Biochemist: The target is an Hpt domain-containing protein from Candidatus Thiosymbion oneisti: MEEKRVNTESIATDLPAWDEAAALEIAGDNLDLARELVQMLVRGLPQDLSDLRRCFQASDWPLLTATAHRMRGATSYCGVPALDAHLKALEDSAKAGDRERVDAELAQVVREAERLTRTMTPTE

The starting nanobody, numbered sequentially along its chain, is: EVQLQASGGGFVQPGGSLRLSCAASGSIFDTEMWGWFRQAPGKEREFVSAIRNYYGIRSYYADSVKGRFTISRDNSKNTVYLQMNSLRAEDTATYYCAPLYYGGGPRDYDYWGQGTQVTVSS

Predicted starting complex, target first:
């Protein structure tokens, strides 16, 4: 019968863009701070993504690794499990020098950064 | 390239005061949000206070220290301070500082260094 598509895409993720409960725990139950931290992250994402892309274009795996690691410092305070998971995968792929996986995980980081930005943007 | 040095801890009686300092290097920290965390023996590290240095200065405090602790920053020295007043036994912990936007995660203890010990003893 029909072969299963090898590249069947899974768009859905079980991880939320922003996990408020996790963010509150990190922020000492200060919701105002938890929201400010994720907003600070979101405001910095355009530059962070530009830096990651520049590292990728230059094939500078050590700098890409360091950049992803630095971003994870920020995501670790924000309760953003989906973005954090892909940044970890990106960091690990860059450490291994695996260009194909770096390219794939960078695309995922971009997608999750965009989702987080939409999630945290006020509706007006 | 980031070097963080927390200092100013010590022994103090309940009701006393201490001032902690955290000096950092590197120009990127002029735009960061800085925080203090603490860890008592056998407990998870917890948030204490943070200060933002752009879009206007804004300070944040955990509910347990609000009104007793004051965070501040001296931009000329690239240093963040934590003034701790009305200290209680429950404030006893090792105190750590970190930039909240760049650096390792909350559970990356190698990144945080030794910290500075605060002991409030009755």
């Amino acid at each position: 019968m029909e072969e299963k598509r090898v590249n069947t895409e899974s768009i859905a993720t079980d991880l939320p863009a922003w996990d408020e409960a996790a963010a509150l725990e990190i922020a000492g139950d200060n919701l105002d701070l938890a929201r400010e931290l994720v907003q600070m992250l979101v405001r910095g994402l355009p530059q962070d993504l530009s830096d990651l892309r520049r590292c990728f274009q230059a094939s500078d795996w050590p700098l890409l690794t360091a950049t992803a690691h630095r971003m994870r410092g920020a995501t670790s305070y924000c309760g953003v499990p989906a973005l954090d998971a892909h940044l970890k995968a990106l960091e690990d792929s860059a450490k291994a020098g695996d260009r194909e996986r770096v390219d794939a995980e960078l695309a995922q980081v971009v997608r999750e950064a965009e989702r987080l930005t939409r999630t945290m943007t006020p509706t007006e | 390239e980031v070097q963080l040095q927390a200092s100013g801890g010590g022994f103090v009686q309940p009701g006393g005061s201490l001032r902690l300092s955290c000096a950092a290097s590197g120009s990127i920290f002029d735009t960061e949000m800085w925080g203090w965390f603490r860890q008592a023996p056998g407990k998870e590290r917890e948030f204490v206070s943070a200060i933002r240095n752009y879009y206007g200065i804004r300070s944040y405090y955990a509910d347990s220290v609000k009104g007793r602790f004051t965070i501040s920053r001296d931009n000329s020295k690239n240093t963040v301070y934590l003034q701790m007043n009305s200290l209680r036994a429950e404030d006893t912990a090792t105190y750590y500082c970190a930039p909240l936007y760049y650096g390792g995660g909350p559970r990356d203890y190698d990144y945080w260094g030794q910290g500075t010990q605060v002991t409030v003893s009755s």

Structural biologist: Every structure and binding change here is computed, not measured.

Biochemist: What does Asp110→Ala in the binder's CDR3 do to predicted binding?

Structural biologist: Nothing. Neither side chain keeps a steady contact with the target, so the charge seems dispensable. The parent sequence retains Asp110.

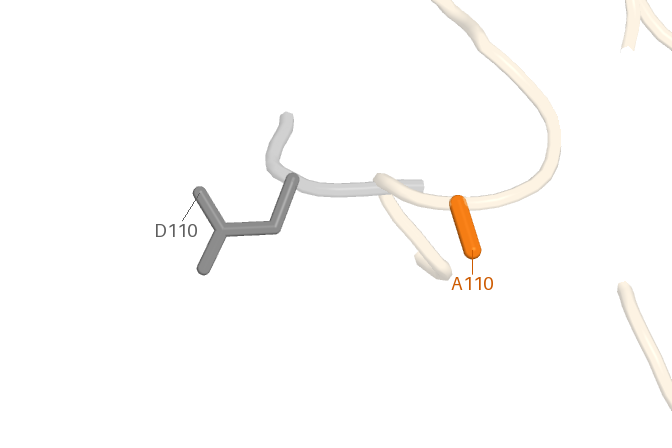
Asp110→Ala, with no target residue near enough to draw; close-ups show old side chains in gray, new ones in orange and target residues in blue. The close-ups each come from a single predicted structure, whose polar contacts are dashed; the text counts only contacts that most of the models share.

Biochemist: Would you expect Gly105→Thr, also in CDR3, to help the binder engage?

Structural biologist: No, it should hinder engagement. The glycine only grazes the target's Gly73 and Ser76, and the threonine candidate has no reliable pose. A branched side chain may restrict a turn that needs glycine's flexibility. Gly105 stays.

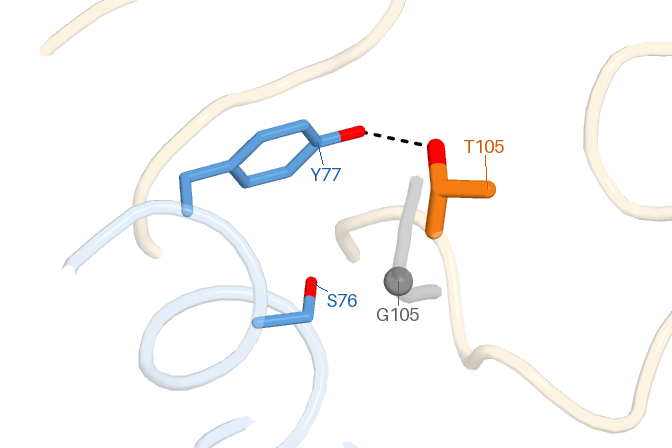
Gly105→Thr, with the target's Ser76 and Tyr77.

Biochemist: With Arg52→His in CDR2 and Gly105→Thr together, is binding tightened or loosened?

Structural biologist: Loosened, by the look of the prediction, so neither is kept. The binder's Arg52 rests against the target's Glu36 and forms a salt bridge, which a shorter, mostly neutral histidine would struggle to replace. But this candidate's pose is uncertain, and Thr105 is unfavorable alone, so I cannot assign the loss to histidine.

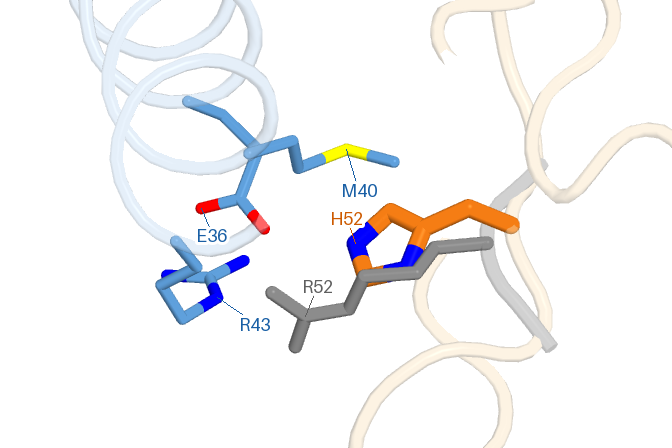
Arg52→His, with the target's Glu36, Met40 and Arg43.

Biochemist: What would you expect Tyr101→Phe with Pro106→Gly, both in CDR3, to do to binding strength?

Structural biologist: Probably nothing. In the parent sequence, Tyr101 lies against the target's Ala74, and Pro106 against its Ser76 and Tyr77. The substitutions remove a hydroxyl and a rigid ring, but without a dependable pose I cannot tell whether both are harmless or they offset each other. Neither goes forward.

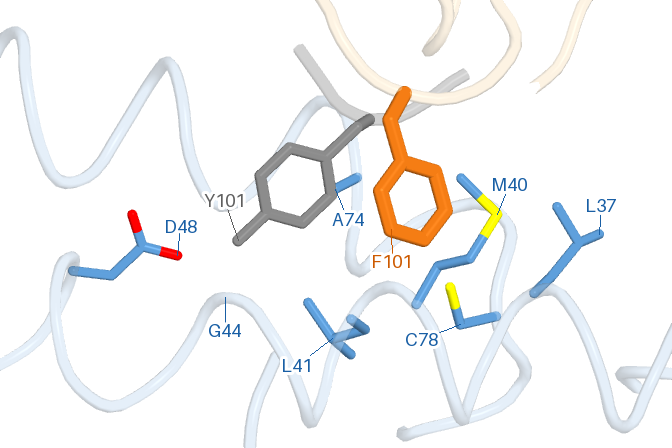
Tyr101→Phe, with target residues including Leu37, Met40, Leu41 and Ala74.

Biochemist: Is Gly104→Trp in the same loop predicted to strengthen or weaken binding?

Structural biologist: Neither; predicted binding stays about the same. The glycine brushes the target's Gly73, Ser76 and Tyr77. Tryptophan offers much more surface, but the model cannot place this candidate with confidence, so there is no evidence of added packing. Gly104 remains.

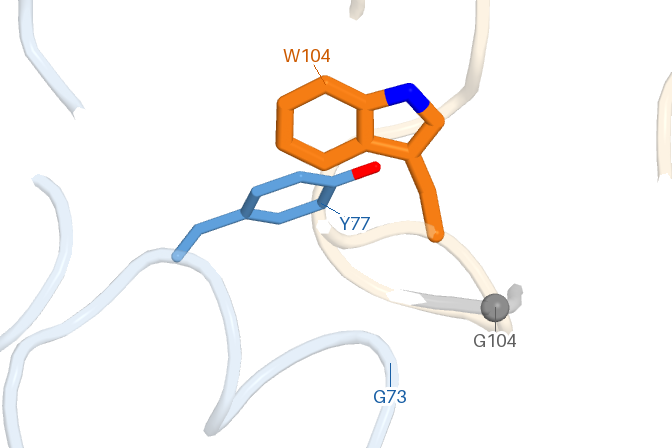
Gly104→Trp, with the target's Gly73 and Tyr77.

Biochemist: Describe the predicted effect of Leu100→Glu, in CDR3.

Structural biologist: Decline. The binder's Leu100 nestles against the target's Leu37 and Tyr77, bridging two helices. The glutamate candidate has no settled pose, but a likely cost is stripping water from a charge to put it on a hydrophobic patch. Leucine stays.

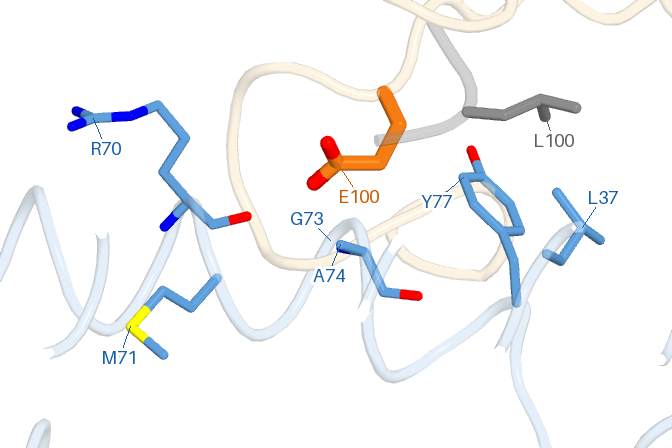
Leu100→Glu, with target residues including Leu37, Ala74 and Tyr77.

Biochemist: Should Tyr54→Lys in CDR2 help engagement?

Structural biologist: No, predicted engagement seems unaffected. The tyrosine leans on the target's Met40, whereas lysine finds no lasting partner. The pose shifts: the binder's Tyr55 leaves the target's Arg43, and its Tyr60 gains a hydrogen bond to the target's Glu36. These changes may balance out. The parent sequence stands.

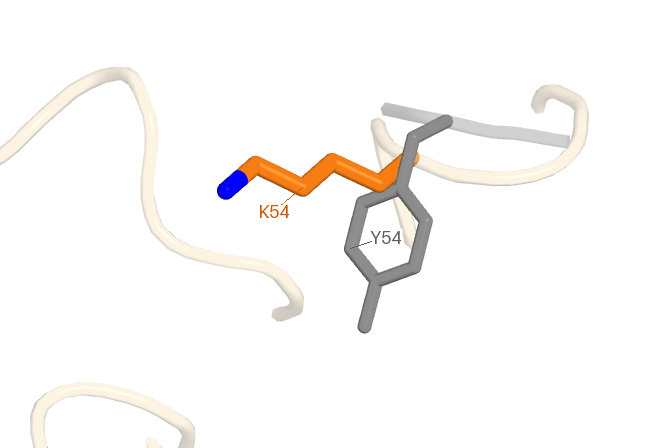
Tyr54→Lys, with no target residue near enough to draw.

Biochemist: Does Tyr101→Asp in CDR3 tighten binding or loosen it?

Structural biologist: Seemingly neither, in the model. Trading the ring that touches the target's Ala74 for a short, charged side chain is a big chemical change, so that contact may contribute little in this parent sequence. The candidate's pose is too doubtful to say more, and it is set aside.

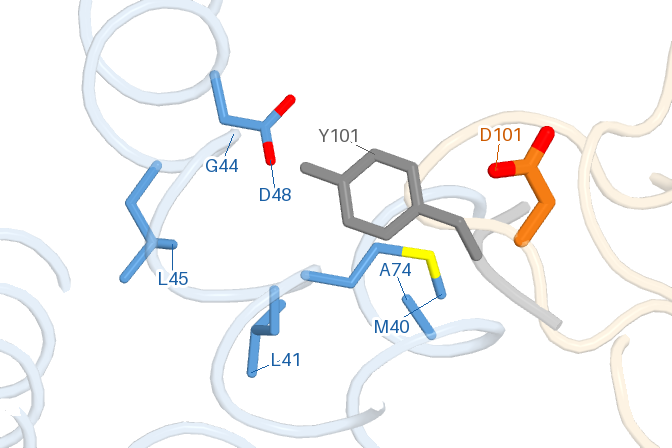
Tyr101→Asp, with target residues including Met40, Leu41, Asp48 and Ala74.

Biochemist: What do you expect Met33→Tyr in CDR1 to do to binding strength?

Structural biologist: Probably strengthen it. Methionine sits against the target's Leu33, Leu37 and Met40, along one helix face. Tyrosine preserves that packing and adds a hydrogen bond to the target's Glu36, so it plausibly suits a hydrophobic patch with a polar rim.

Elsewhere, the binder's Tyr60 also gains a hydrogen bond to Glu36, its Tyr54 loses contact with Met40, and its Asp63 comes near the target's like-charged Asp29. This candidate becomes the parent sequence.

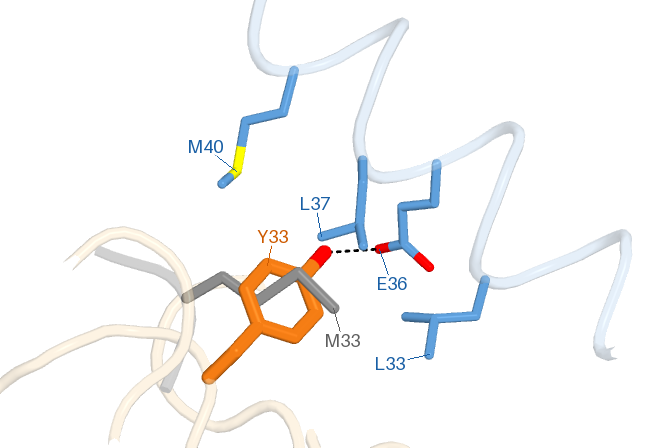
Met33→Tyr, with the target's Leu33, Glu36, Leu37 and Met40.

Biochemist: On that parent sequence, is Tyr55→Arg in CDR2 predicted to strengthen or weaken binding?

Structural biologist: Predicted to strengthen it. The contacts do not explain why, since neither residue touches the target consistently here. Longer-range attraction to the target's acidic Glu36 and Asp32 is possible, though that is only an inference. Arg55 is carried forward alongside Tyr33.

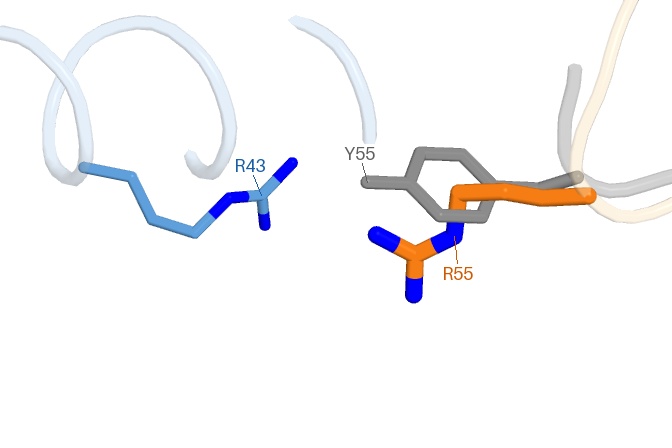
Tyr55→Arg, with the target's Arg43.

Biochemist: A verdict on the predicted binding consequence of Asp110→Ser in CDR3?

Structural biologist: None. Like aspartate and alanine, serine makes no persistent target contact. The binder's Tyr101 gains packing against the target's Leu37 and a hydrogen bond to its backbone, yet this brings no computed advantage. Asp110 stays.

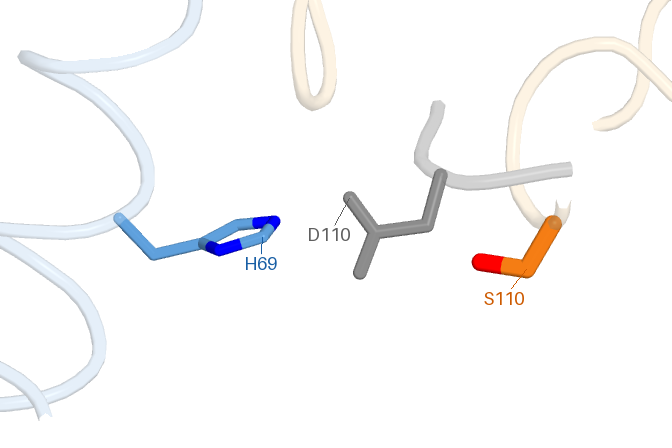
Asp110→Ser, with the target's His69.

Biochemist: Would you expect Tyr33→His in CDR1 to help engagement?

Structural biologist: No, it should hinder engagement severely. In the parent sequence, tyrosine covers the target's Leu33, Glu36, Leu37 and Met40 and hydrogen-bonds to Glu36. The histidine candidate yields no trustworthy pose. Its smaller, more polar ring probably covers the patch less well than tyrosine and may fall short of the glutamate. Tyr33 is retained.

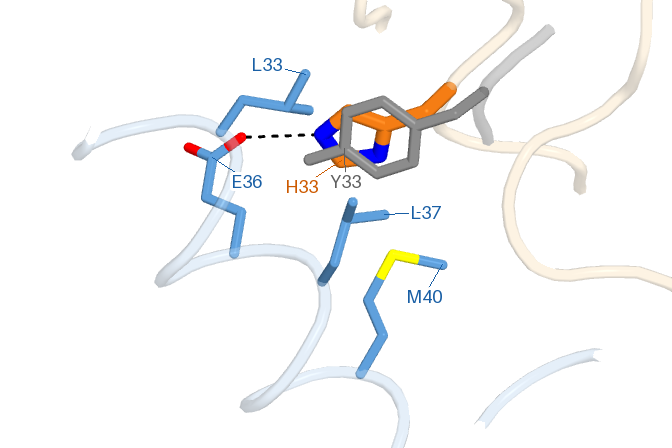
Tyr33→His, with the target's Leu33, Glu36, Leu37 and Met40.

Biochemist: With Gly103→Asp in CDR3, is binding tightened or loosened?

Structural biologist: Greatly loosened, going by the prediction. The glycine now just skims the target's Arg70; in the starting design it forms a backbone hydrogen bond with the target's Gly73. Aspartate might seem a natural partner for arginine, but no convincing pose emerges. I suspect the loop needs either glycine's small size or its backbone freedom. Gly103 stays.

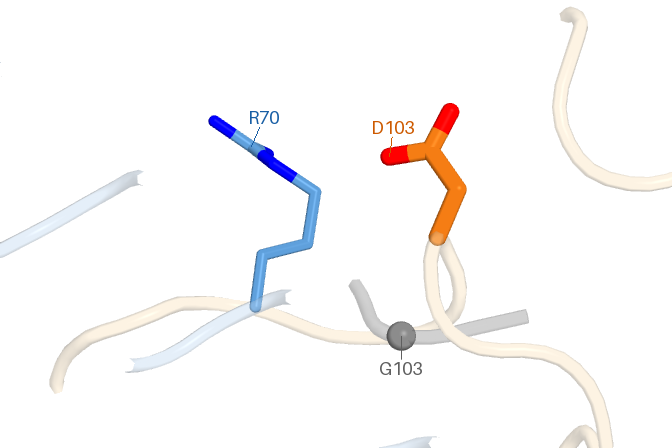
Gly103→Asp, with the target's Arg70.

Biochemist: What would Leu100→Val in CDR3 be expected to do to binding strength?

Structural biologist: Probably weaken it a great deal. Leucine still contacts the target's Leu37 and Tyr77, while the valine candidate cannot be placed reliably. Valine is hydrophobic too, but shorter and branched next to the backbone. Taken with the glutamate result, this suggests that shape and reach matter as well as nonpolar character. Leu100 remains.

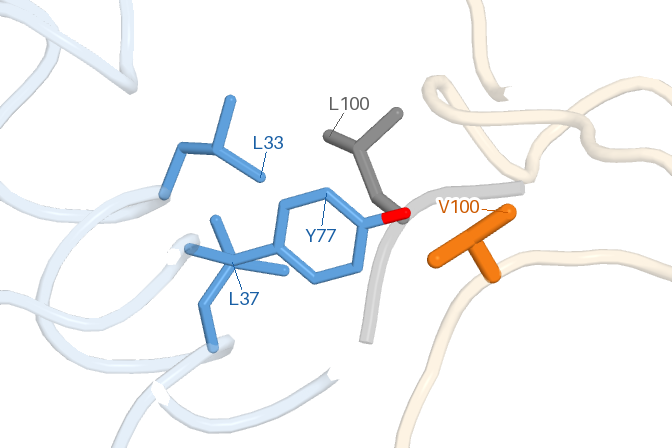
Leu100→Val, with the target's Leu33, Leu37 and Tyr77.

Biochemist: Are Tyr54→Gly in CDR2 and Tyr101→Phe in CDR3 together predicted to strengthen or weaken binding?

Structural biologist: Predicted to strengthen it. Binder position 54 has no stable contact before or after. Tyr101 by now touches the target's Met40, Leu41 and Ala74, with a backbone hydrogen bond to Ala74. Phenylalanine loses that bond but keeps the packing and extends it to the target's Leu37, Tyr77 and Cys78. The binder's Tyr33 meanwhile stops packing against the target's Glu36.

A ring without a hydroxyl may settle better into this largely hydrophobic groove. Still, neither substitution appears alone, and Phe101 paired with Gly106 shows no gain, so the credit belongs to the pair. Both enter the parent sequence.

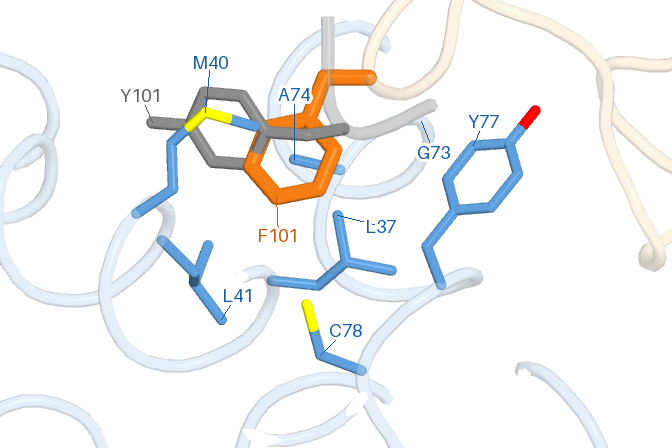
Tyr101→Phe, with target residues including Leu37, Met40, Leu41, Ala74, Tyr77 and Cys78.

Biochemist: What is predicted for Tyr109→Phe in CDR3?

Structural biologist: Improvement. Neither ring holds a contact with the target, but the neighbors gain hydrogen bonds: binder Asp108 to target His69, and binder Tyr111 to target Tyr77. Removing the hydroxyl may let the loop settle differently, an indirect effect. Phe109 is kept.

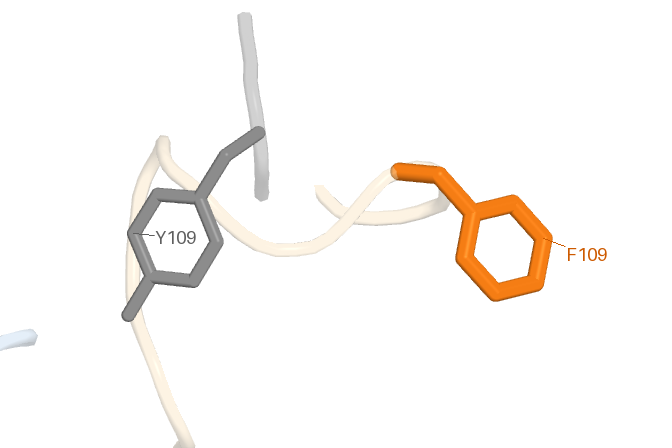
Tyr109→Phe, with no target residue near enough to draw.

Biochemist: Which design comes out best overall?

Structural biologist: The one carrying Met33→Tyr, Tyr54→Gly, Tyr55→Arg, Tyr101→Phe and Tyr109→Phe. Its interface is confidently modelled, and it is predicted to bind far better than the starting design.

Its sequence is: EVQLQASGGGFVQPGGSLRLSCAASGSIFDTEYWGWFRQAPGKEREFVSAIRNGRGIRSYYADSVKGRFTISRDNSKNTVYLQMNSLRAEDTATYYCAPLFYGGGPRDFDYWGQGTQVTVSS

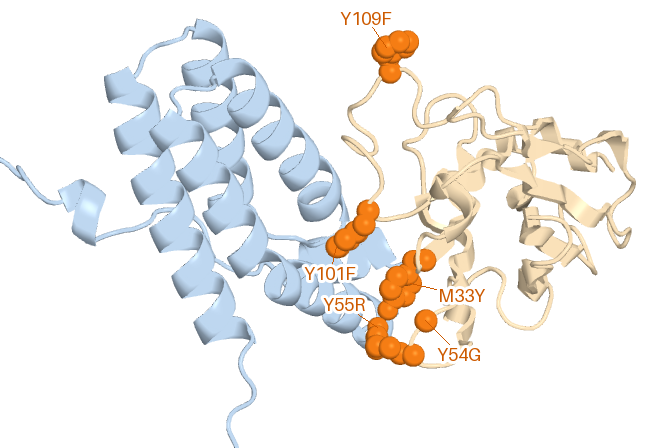
The whole final complex, with the target pale blue, the binder pale orange and side chains that differ from the start as orange spheres.

Biochemist: What does this target want from a binder?

Structural biologist: The predictions favor a closely fitted hydrophobic core over the target's Leu33, Leu37, Met40, Leu41, Ala74 and Tyr77. The clearest preferences are at binder position 33, for a tyrosine that both packs and reaches the target's Glu36, and at 100, for leucine. Phe101 fills the adjoining groove, though its individual contribution is unresolved. The binder's framework Phe37 and Phe47 and its CDR3 Pro106 extend the packing.

Around that core, they favor positive charges and hydrogen-bond donors facing the target's acidic helix. In the final model, the binder's Arg52, Arg55 and Arg58 all form salt bridges with Glu36, Arg58 also pairs with Asp32, and Tyr60 hydrogen-bonds to Glu36. Across the site, the binder's Arg107 pairs with the target's Asp84, while its Asp108 and Tyr111 add hydrogen bonds. Some like charges remain close, including binder Arg55 and target Arg43.

The substitutions to avoid in the binder are histidine at 33, glutamate or valine at 100, aspartate at 103 and threonine at 105; the last two argue for keeping those glycines. Position 110 appears indifferent to the changes tried, whereas 55 and 109 show that a residue can improve predicted binding without a steady contact of its own when introduced.